# Reading a nanobody interface on an integron-associated effector binding protein

A methionine at the end of a short hydrophobic stretch of loop is the most distinctive residue of this site. Nearby strands mix hydrophobic side chains with arginines, lysines and glutamates. The target is an integron-associated effector binding protein domain-containing protein from Thermodesulfobacteriota, possibly just one domain of it, and the binder is a nanobody (VHH). All structures and binding changes here are computed, and none has been measured.

Target sequence: MARKKLEESEYEAYFDSLSKGMKEQVAEIEVMAVGIMDKEQTGWIPCYGISYDPPEKTISIMCEYIDHNIKKPREVWVKESDSGIAAIEITGAEGYIHLLKFKEPVAI

Starting nanobody: EVQLVESGGGLVQPGRSLTLSCAASGFTFSTAIMGWYRQAPGKQRELVAAIYDQYINYADSVKGRFTISRDNAKNSIYLQMNSLRPEDTALYYCAAFDLDDYEWYWGQGTQVTVSS

The two are predicted to dock like this:
């Protein structure tokens, strides 16, 4: 798999496009601090989309019973496979890493 | 084929210094979360220091005494341990969280013993 860094100017359009491919998608959100093995995770749940609000500088991941918001993201990396996007890695404030992992790769 | 090989452990007197090294192979080093962990007899393994990109996380008990560093060209991390205390006695492990597969990998450890 290849990791590709997104520029902030690309977040909104990229996430809107990715959300169109997320119909009936199951995903897991994990949040970890650098070096801490214990992590918070949702388990595999239905997820409906991901978006970026440039005025508020907030990434929102919309899943069943959970809206996961990441304010002032520093870096966004996407993991590309031959069959689509397998994961989104978001570095948030204070050394937290947010992993959105798809059960099946999302077609562009 | 992931390998993490620690070195630099030994027996030292309190107040002295040691440098631990860890050479890594078999994964994309530059994007891994790398760290040092330690386990004393009868205790749970605990974080000592970890580094990812510009982020560094130290255990409170070692702040100001230990410094983690990373050399991507040599696929290595280091732990400079100053002002060593008897309570720093432990088996020290190098570890990697590989962002390519989201798995933890561990070295076999190097023993540090701080005693008079």
């Amino acid at each position: 798999m290849a990791r590709k860094k997104l520029e902030e100017s690309e977040y909104e359009a990229y996430f809107d496009s990715l959300s169109k491919g997320m119909k009936e998608q199951v995903a897991e959100i994990e949040v970890m601090a650098v070096g801490i093995m214990d992590k918070e995770q949702t388990g595999w749940i239905p997820c409906y989309g991901i978006s970026y609000d440039p005025p508020e500088k907030t990434i929102s991941i919309m899943c069943e019973y959970i809206d996961h918001n990441i304010k002032k993201p520093r870096e966004v990396w996407v993991k590309e496979s031959d069959s689509g996007i397998a994961a989104i890695e978001i570095t948030g404030a204070e050394g937290y890493i947010h992993l959105l992992k798809f059960k099946e790769p999302v077609a562009i | 084929e992931v390998q993490l090989v620690e070195s630099g452990g030994g027996l030292v007197q309190p107040g002295r210094s040691l440098t631990l090294s860890c050479a890594a192979s078999g994964f994309t080093f530059s994007t891994a979360i790398m760290g040092w962990y330690r386990q004393a007899p009868g205790k749970q393994r605990e974080l000592v220091a970890a580094i990812y990109d510009q982020y560094i996380n130290y255990a409170d008990s070692v702040k100001g005494r230990f410094t983690i560093s990373r050399d991507n060209a040599k696929n290595s991390i280091y732990l400079q341990m100053n002002s060593l205390r008897p309570e720093d006695t432990a088996l020290y492990y190098c570890a990697a969280f590989d962002l390519d597969d989201y798995e933890w990998y561990w070295g076999q450890g190097t023993q540090v013993t701080v005693s008079s």

Numbering runs sequentially along each chain and follows no antibody scheme. Each variant is compared with the baseline, meaning the best design up to that point.

## CDR3 and CDR2 on the target's loops and strands

W104K reduces predicted binding sharply. In the starting design, this CDR3 tryptophan lies against G35 and M37 of the target's hydrophobic loop, while the lysine variant cannot be placed reliably on the target. Glycine leaves its backbone open to a flat ring and methionine molds itself around one, so a slim, charged side chain is probably a poor substitute. W104 stays.

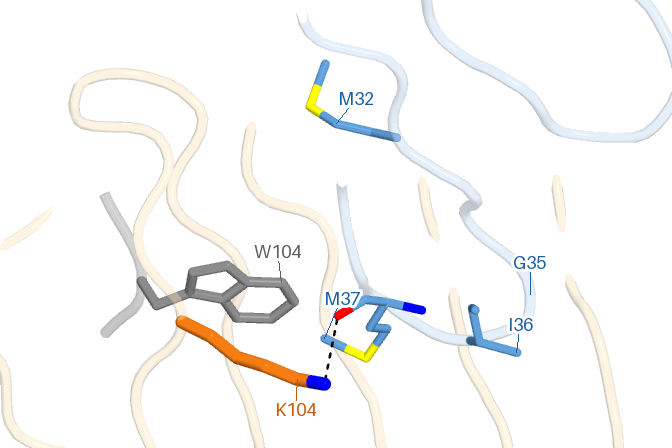
W104K beside target M32, G35, I36 and M37, with the old side chain in gray, the new one in orange and target residues in blue. Each close-up shows one of several predicted models, with close polar atoms joined by dashes; the text counts only contacts that most of the models share.

With D53S, computed binding goes up. The CDR2 aspartate sits close to target E75, putting like charges together. Serine removes the binder's charge and offers a hydroxyl that hydrogen bonds to that same glutamate, which plausibly turns a repulsion into an attraction. D53S enters the baseline.

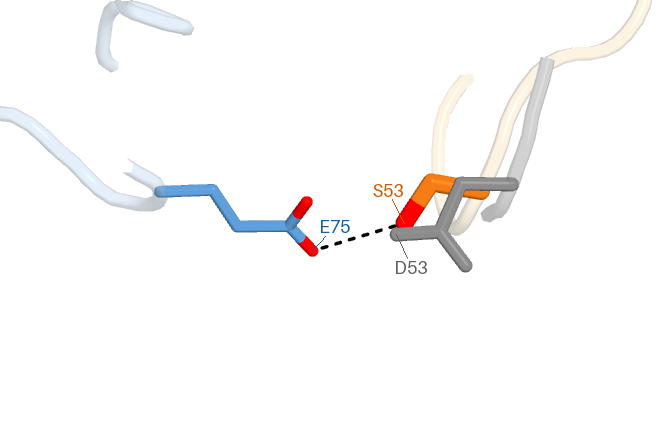
D53S next to target E75.

W104K, now on the S53 background, is again predicted to bind far worse. The tryptophan's contact with target G35 and M37 gives way to an uncertain binding geometry. Relieving the charge conflict in CDR2 apparently cannot make up for losing this ring, and the edit is dropped.

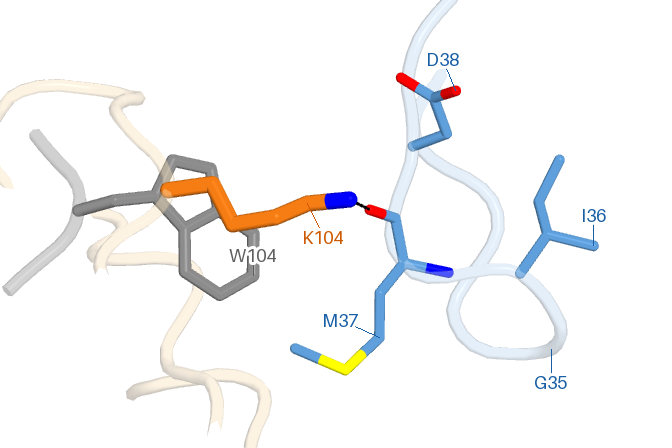
W104K with target G35, I36, M37 and D38.

Y55R is predicted to destabilize the complex severely. In the baseline, this CDR2 tyrosine rests on target T91 and G95 and hydrogen bonds to the backbone of G92. The arginine variant has no dependable structure to inspect. Lost ring packing and a positive charge near target R74 are both possible causes, and Y55 is retained.

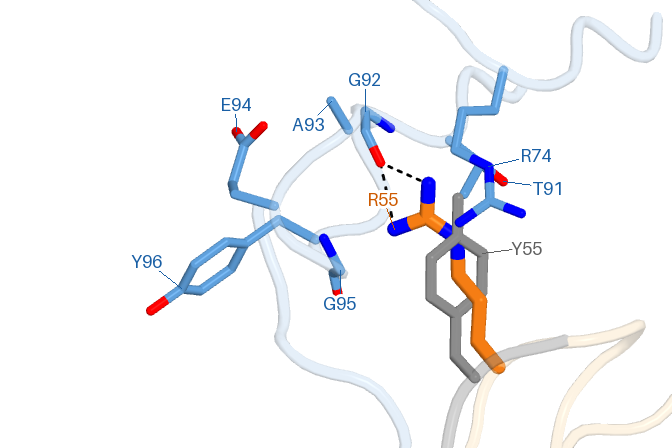
Y55R among target R74 and the stretch from T91 to Y96.

F97Y leaves predicted binding essentially unchanged. Either ring at this CDR3 position touches target M32, and the added hydroxyl reaches target K39. Elsewhere, binder I33 picks up M32, while binder Y102 loses its hydrogen bond to target E89. The gains and the loss may simply cancel, and the baseline keeps F97.

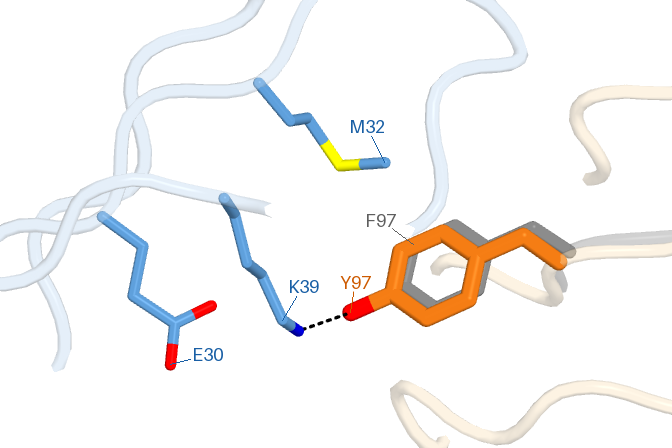
F97Y near target E30, M32 and K39.

Q54W improves predicted binding. The CDR2 glutamine only grazes target R74, whereas tryptophan lies against both R74 and A93. Its binder neighbor Y55 also trades contact with target T91 for V34. An indole offers a broad face to an arginine's long side chain and positive charge, which likely accounts for the gain. Q54W is carried forward with D53S.

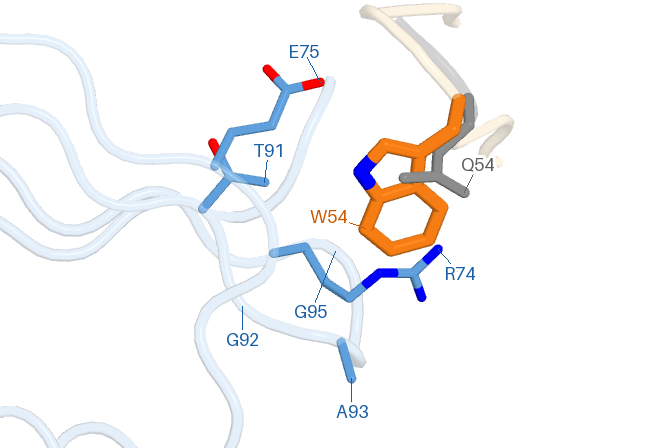
Q54W with target R74, E75, T91, G92, A93 and G95.

When W104K is made on this updated baseline, computed binding goes down steeply. This time the contacts can be read: lysine touches target M37 and hydrogen bonds to its backbone, but leaves G35 uncovered. Framework residues Y37 and L47 of the binder also lose G35, and binder Y52 loses its hydrogen bond to target R3. New packing by binder I33 and L47 does not appear to compensate, so the tryptophan remains.

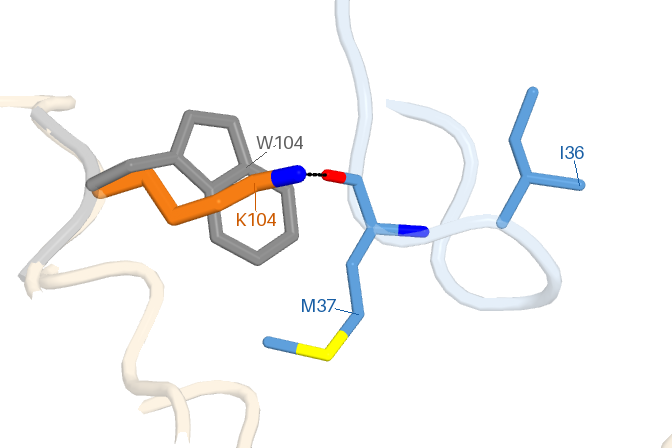
W104K near target I36 and M37, with the old binder laid onto the new pose.

## CDR1 and CDR3 on the strand face

The T31Y variant is predicted to bind better. Both threonine and tyrosine at this CDR1 position lean on target R3, so the contacts alone do not explain the difference. A reasonable inference is that the aromatic ring covers more of the arginine and can interact with its charge. T31Y joins the baseline.

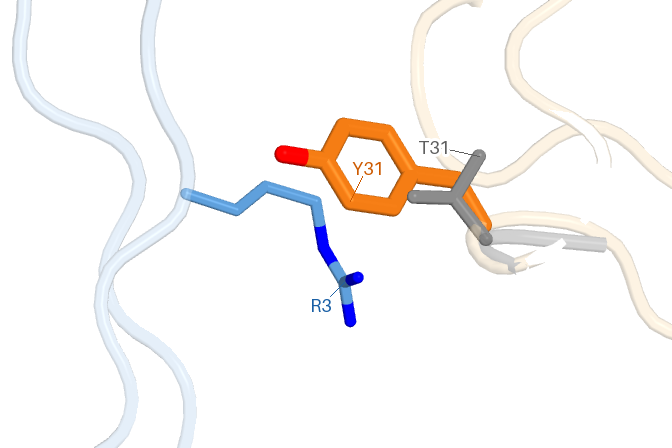
T31Y beside target R3.

Predicted binding is reduced by Y102W. The CDR3 tyrosine hydrogen bonds to target K79 and E89 and sits against target L99 and K101. Tryptophan keeps E89 and L99 but spreads onto target E30, M32, K39, I97 and H98, and the nanobody moves. Binder I33 changes partners, while binder Y37 and A50 lose their hold on target G35 and V34. The bigger ring seems to gain its contacts at the expense of the overall fit, and it is not kept.

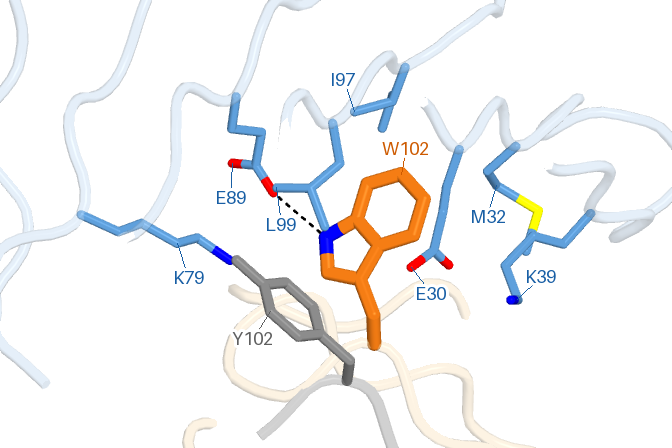
Y102W among target E30, M32, K39, K79, E89, I97 and L99.

L99I in the binder's CDR3 brings a large drop in computed binding. The leucine's contact is a backbone hydrogen bond to target K79, which isoleucine exchanges for packing against target I97. Binder D100 switches from a backbone hydrogen bond to a salt bridge with K79, and binder Y102 loses target E89 and L99. Branching next to the backbone may distort this part of CDR3. The edit is discarded.

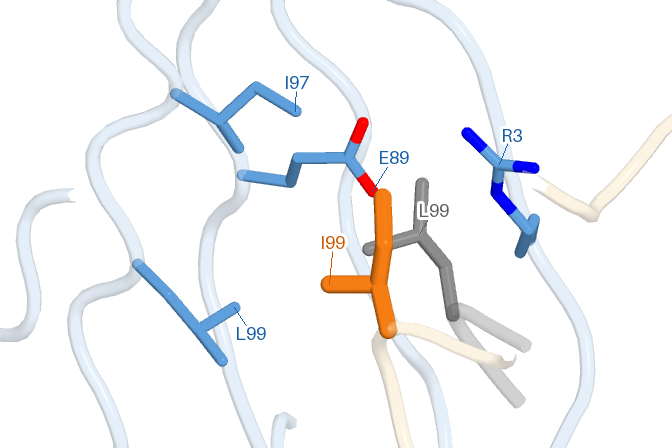
Binder edit L99I with target R3, E89, I97 and L99.

## CDR2 and CDR1 around target V34, R3 and R74

N57F is predicted to bind much worse. The CDR2 asparagine hydrogen bonds to the backbone of target V34, and with phenylalanine no trustworthy arrangement of the complex emerges. Even a hydrophobic loop has backbone groups that need polar partners. Phenylalanine cannot serve as one and may also be too bulky, so N57 stays.

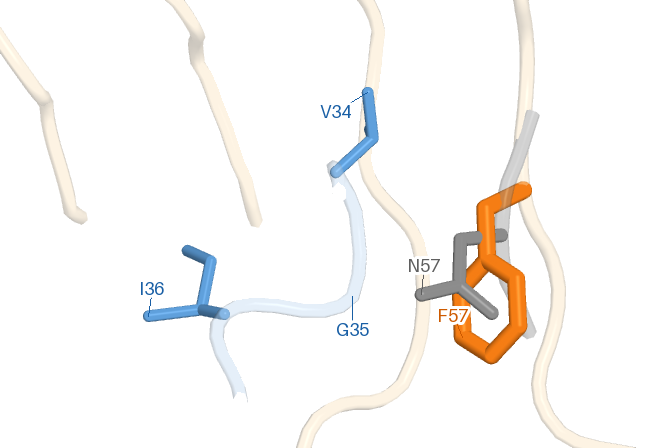
N57F beside target V34, G35 and I36.

Y31E strongly reduces predicted binding. Glutamate forms a salt bridge with target R3 in place of the tyrosine's packing, which looks attractive on paper. However, charged groups give up favorable interactions with water in order to pair. Taken with the threonine result, this suggests that covering R3 matters more than matching its charge. The baseline keeps Y31.

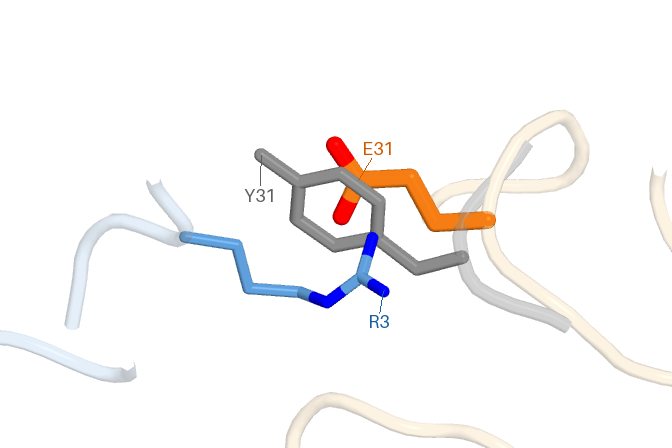
Y31E next to target R3.

Computed binding goes down with Y52I. This CDR2 tyrosine spans target V34 and I97 while hydrogen bonding to R3, and isoleucine retains only V34. Binder W54 also moves from target A93 to T91. The shorter side chain presumably cannot link the loop to the strands, and it has no hydroxyl for the arginine. Y52 remains.

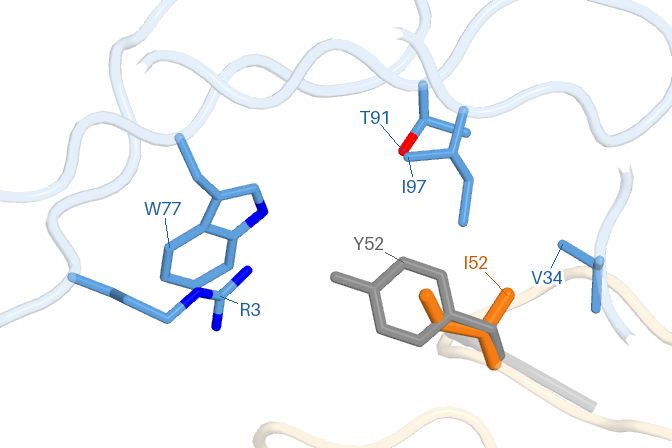
Y52I with target R3, V34, W77, T91 and I97.

W54K is predicted to destabilize the complex. Tryptophan covers target R74, G92 and A93, whereas lysine finds no lasting partner, and binder Y55 slides from target V34 and E94 toward R74 and T91. Like the earlier glutamine, lysine probably offers too little surface here, and its charge may be unwelcome beside R74. W54 is retained.

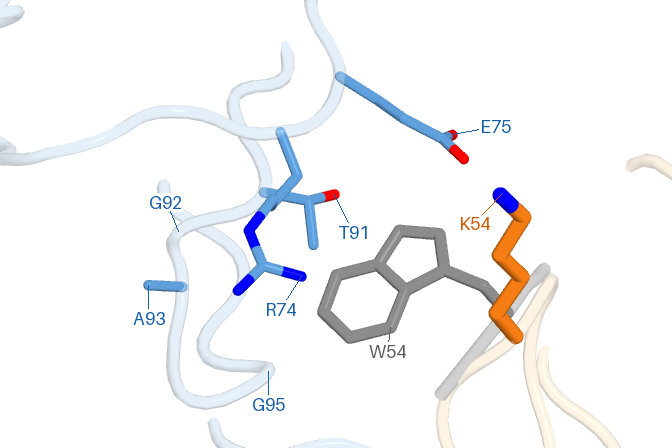
W54K near target R74, E75, T91, G92, A93 and G95.

## CDR3 between the lysines and the methionines

The Y102D variant is predicted to bind worse. Aspartate replaces the tyrosine's hydrogen bonds and packing with salt bridges to target K39 and K101, but also lands near the like-charged E30. Binder L99 and D100 both lose their backbone hydrogen bonds to target K79, and binder W104 comes off G35. These losses seem to outweigh the new charge pairing, and the edit is dropped.

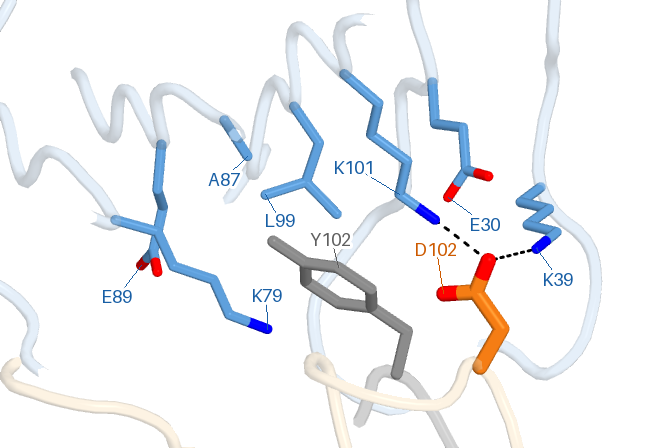
Y102D among target E30, K39, K79, A87, E89, L99 and K101.

With Y102E, predicted binding is about the same as the baseline's. Glutamate has the same target neighbors as aspartate, pairing with K39 and K101 close to E30, and in both variants binder Y52 gains target E89. Binder D100 and W104 suffer the same losses too, but binder L99 keeps its bond to K79. The extra methylene may let the acid reach the lysines with less strain on CDR3. With no clear gain, Y102 stays.

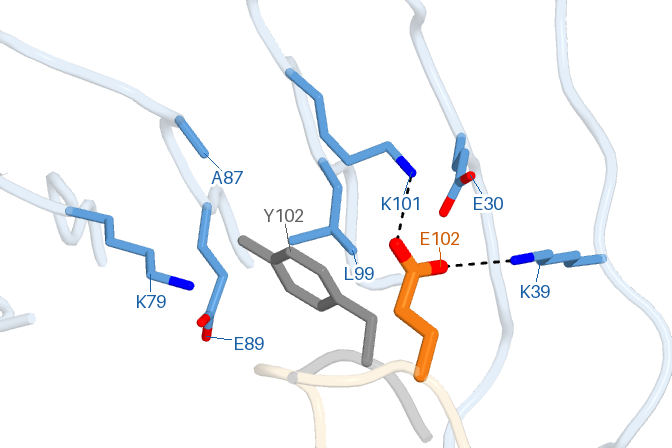
Y102E among target E30, K39, K79, A87, E89, L99 and K101.

W104Y lowers computed binding greatly. Tyrosine still meets target M37 but no longer covers G35. Binder Y37 gains contact with M37, while over in CDR2 the hydrogen bonds from Y52 to target R3 and from S53 to target E75 disappear. Together with the lysine variants, this implies that the position needs the full breadth of an indole. The tryptophan is kept.

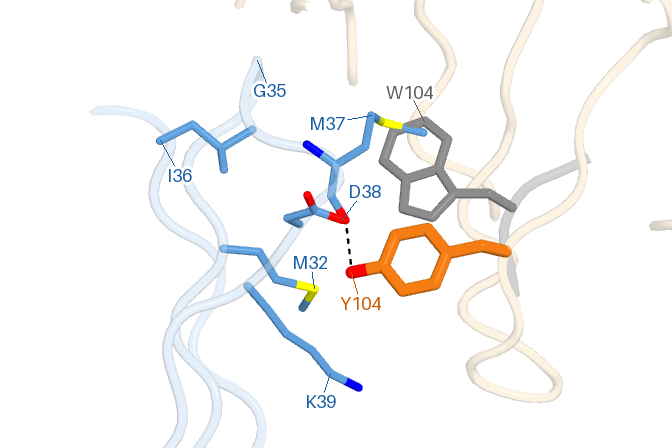
W104Y with target M32 and the stretch from G35 to K39.

L99F in the binder is predicted to stabilize the complex. Phenylalanine preserves the backbone hydrogen bond to target K79 and adds packing against target R3, E89 and I97. Binder Y37 and Y52 also gain target M37 and T91, respectively. Like leucine, and unlike isoleucine, phenylalanine is unbranched at its first side-chain carbon, so it may fill the space without disturbing the backbone. L99F is carried forward.

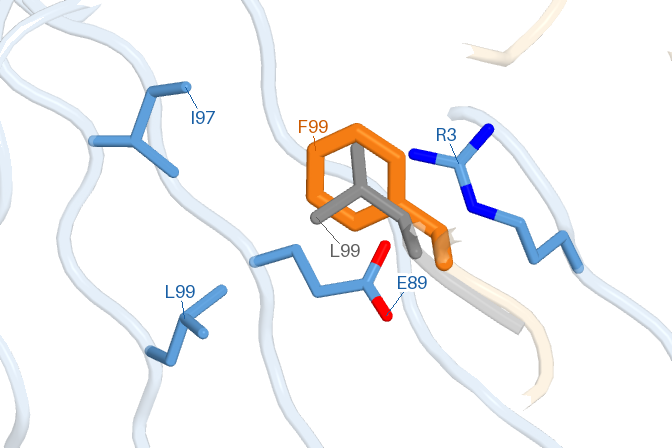
Binder edit L99F with target R3, E89, I97 and L99.

F97I in the binder is predicted to bind far worse. Isoleucine still touches target M32, so the local contact does not explain the result. Farther away, binder Y37 moves its hydrogen bond from the backbone of target G35 to V34, and binder A50 and Y52 lose V34 and T91, although binder E103 gains a salt bridge to K39. Since tyrosine is tolerated here, a flat ring may help seat the surrounding interface. F97 remains.

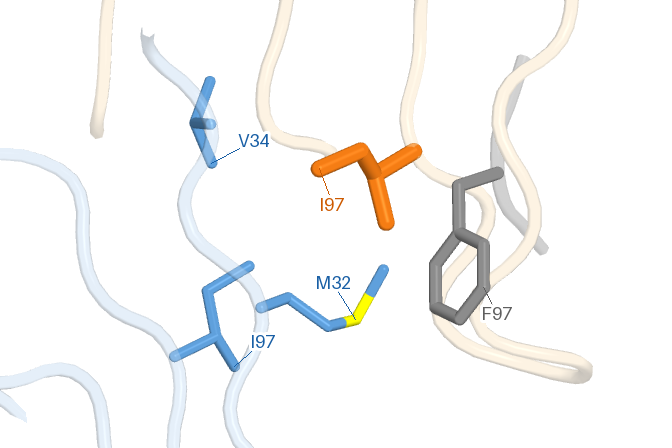
Binder edit F97I near target M32, V34 and I97.

## The whole interface

The best design overall is D53S+Q54W+T31Y+L99F, which is predicted to bind far better than the starting nanobody and has a confidently modelled interface.

Final nanobody: EVQLVESGGGLVQPGRSLTLSCAASGFTFSYAIMGWYRQAPGKQRELVAAIYSWYINYADSVKGRFTISRDNAKNSIYLQMNSLRPEDTALYYCAAFDFDDYEWYWGQGTQVTVSS

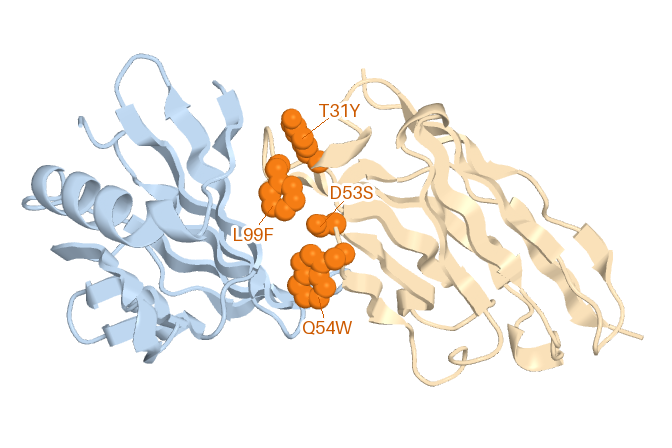
The final complex, with the target in pale blue, the binder in pale orange and the side chains that differ from the start as orange spheres.

## What this target wants from a binder

Around the target's M32 and its V34 to M37 loop, the predictions favor broad rings supported by hydrogen bonds to the backbone. On the binder, that means tryptophan at 104, phenylalanine or tyrosine at 97, and asparagine at 57. Framework residues Y37, L47 and W106 also touch the loop, though no variant tests them.

Along the strands and the neighboring turn, the predictions favor binder aromatics beside the target's arginines: Y31, Y52 and F99 around R3, and W54 on R74. Binder Y55 covers the turn at target E94 and G95, and a small neutral hydroxyl at binder position 53 suits E75. The CDR3 backbone is best left within reach of target K79. Binder position 102 does about equally well with tyrosine or glutamate, and less well with aspartate or tryptophan.

The predictions argue against an acid at binder positions 31 or 53, a positive charge at 54, 55 or 104, isoleucine at 52, 97 or 99, and phenylalanine at 57. Even a smaller ring at 104 is costly. Several variants gain a salt bridge and still lose predicted binding, so weigh any new contact against the packing and backbone hydrogen bonds it displaces.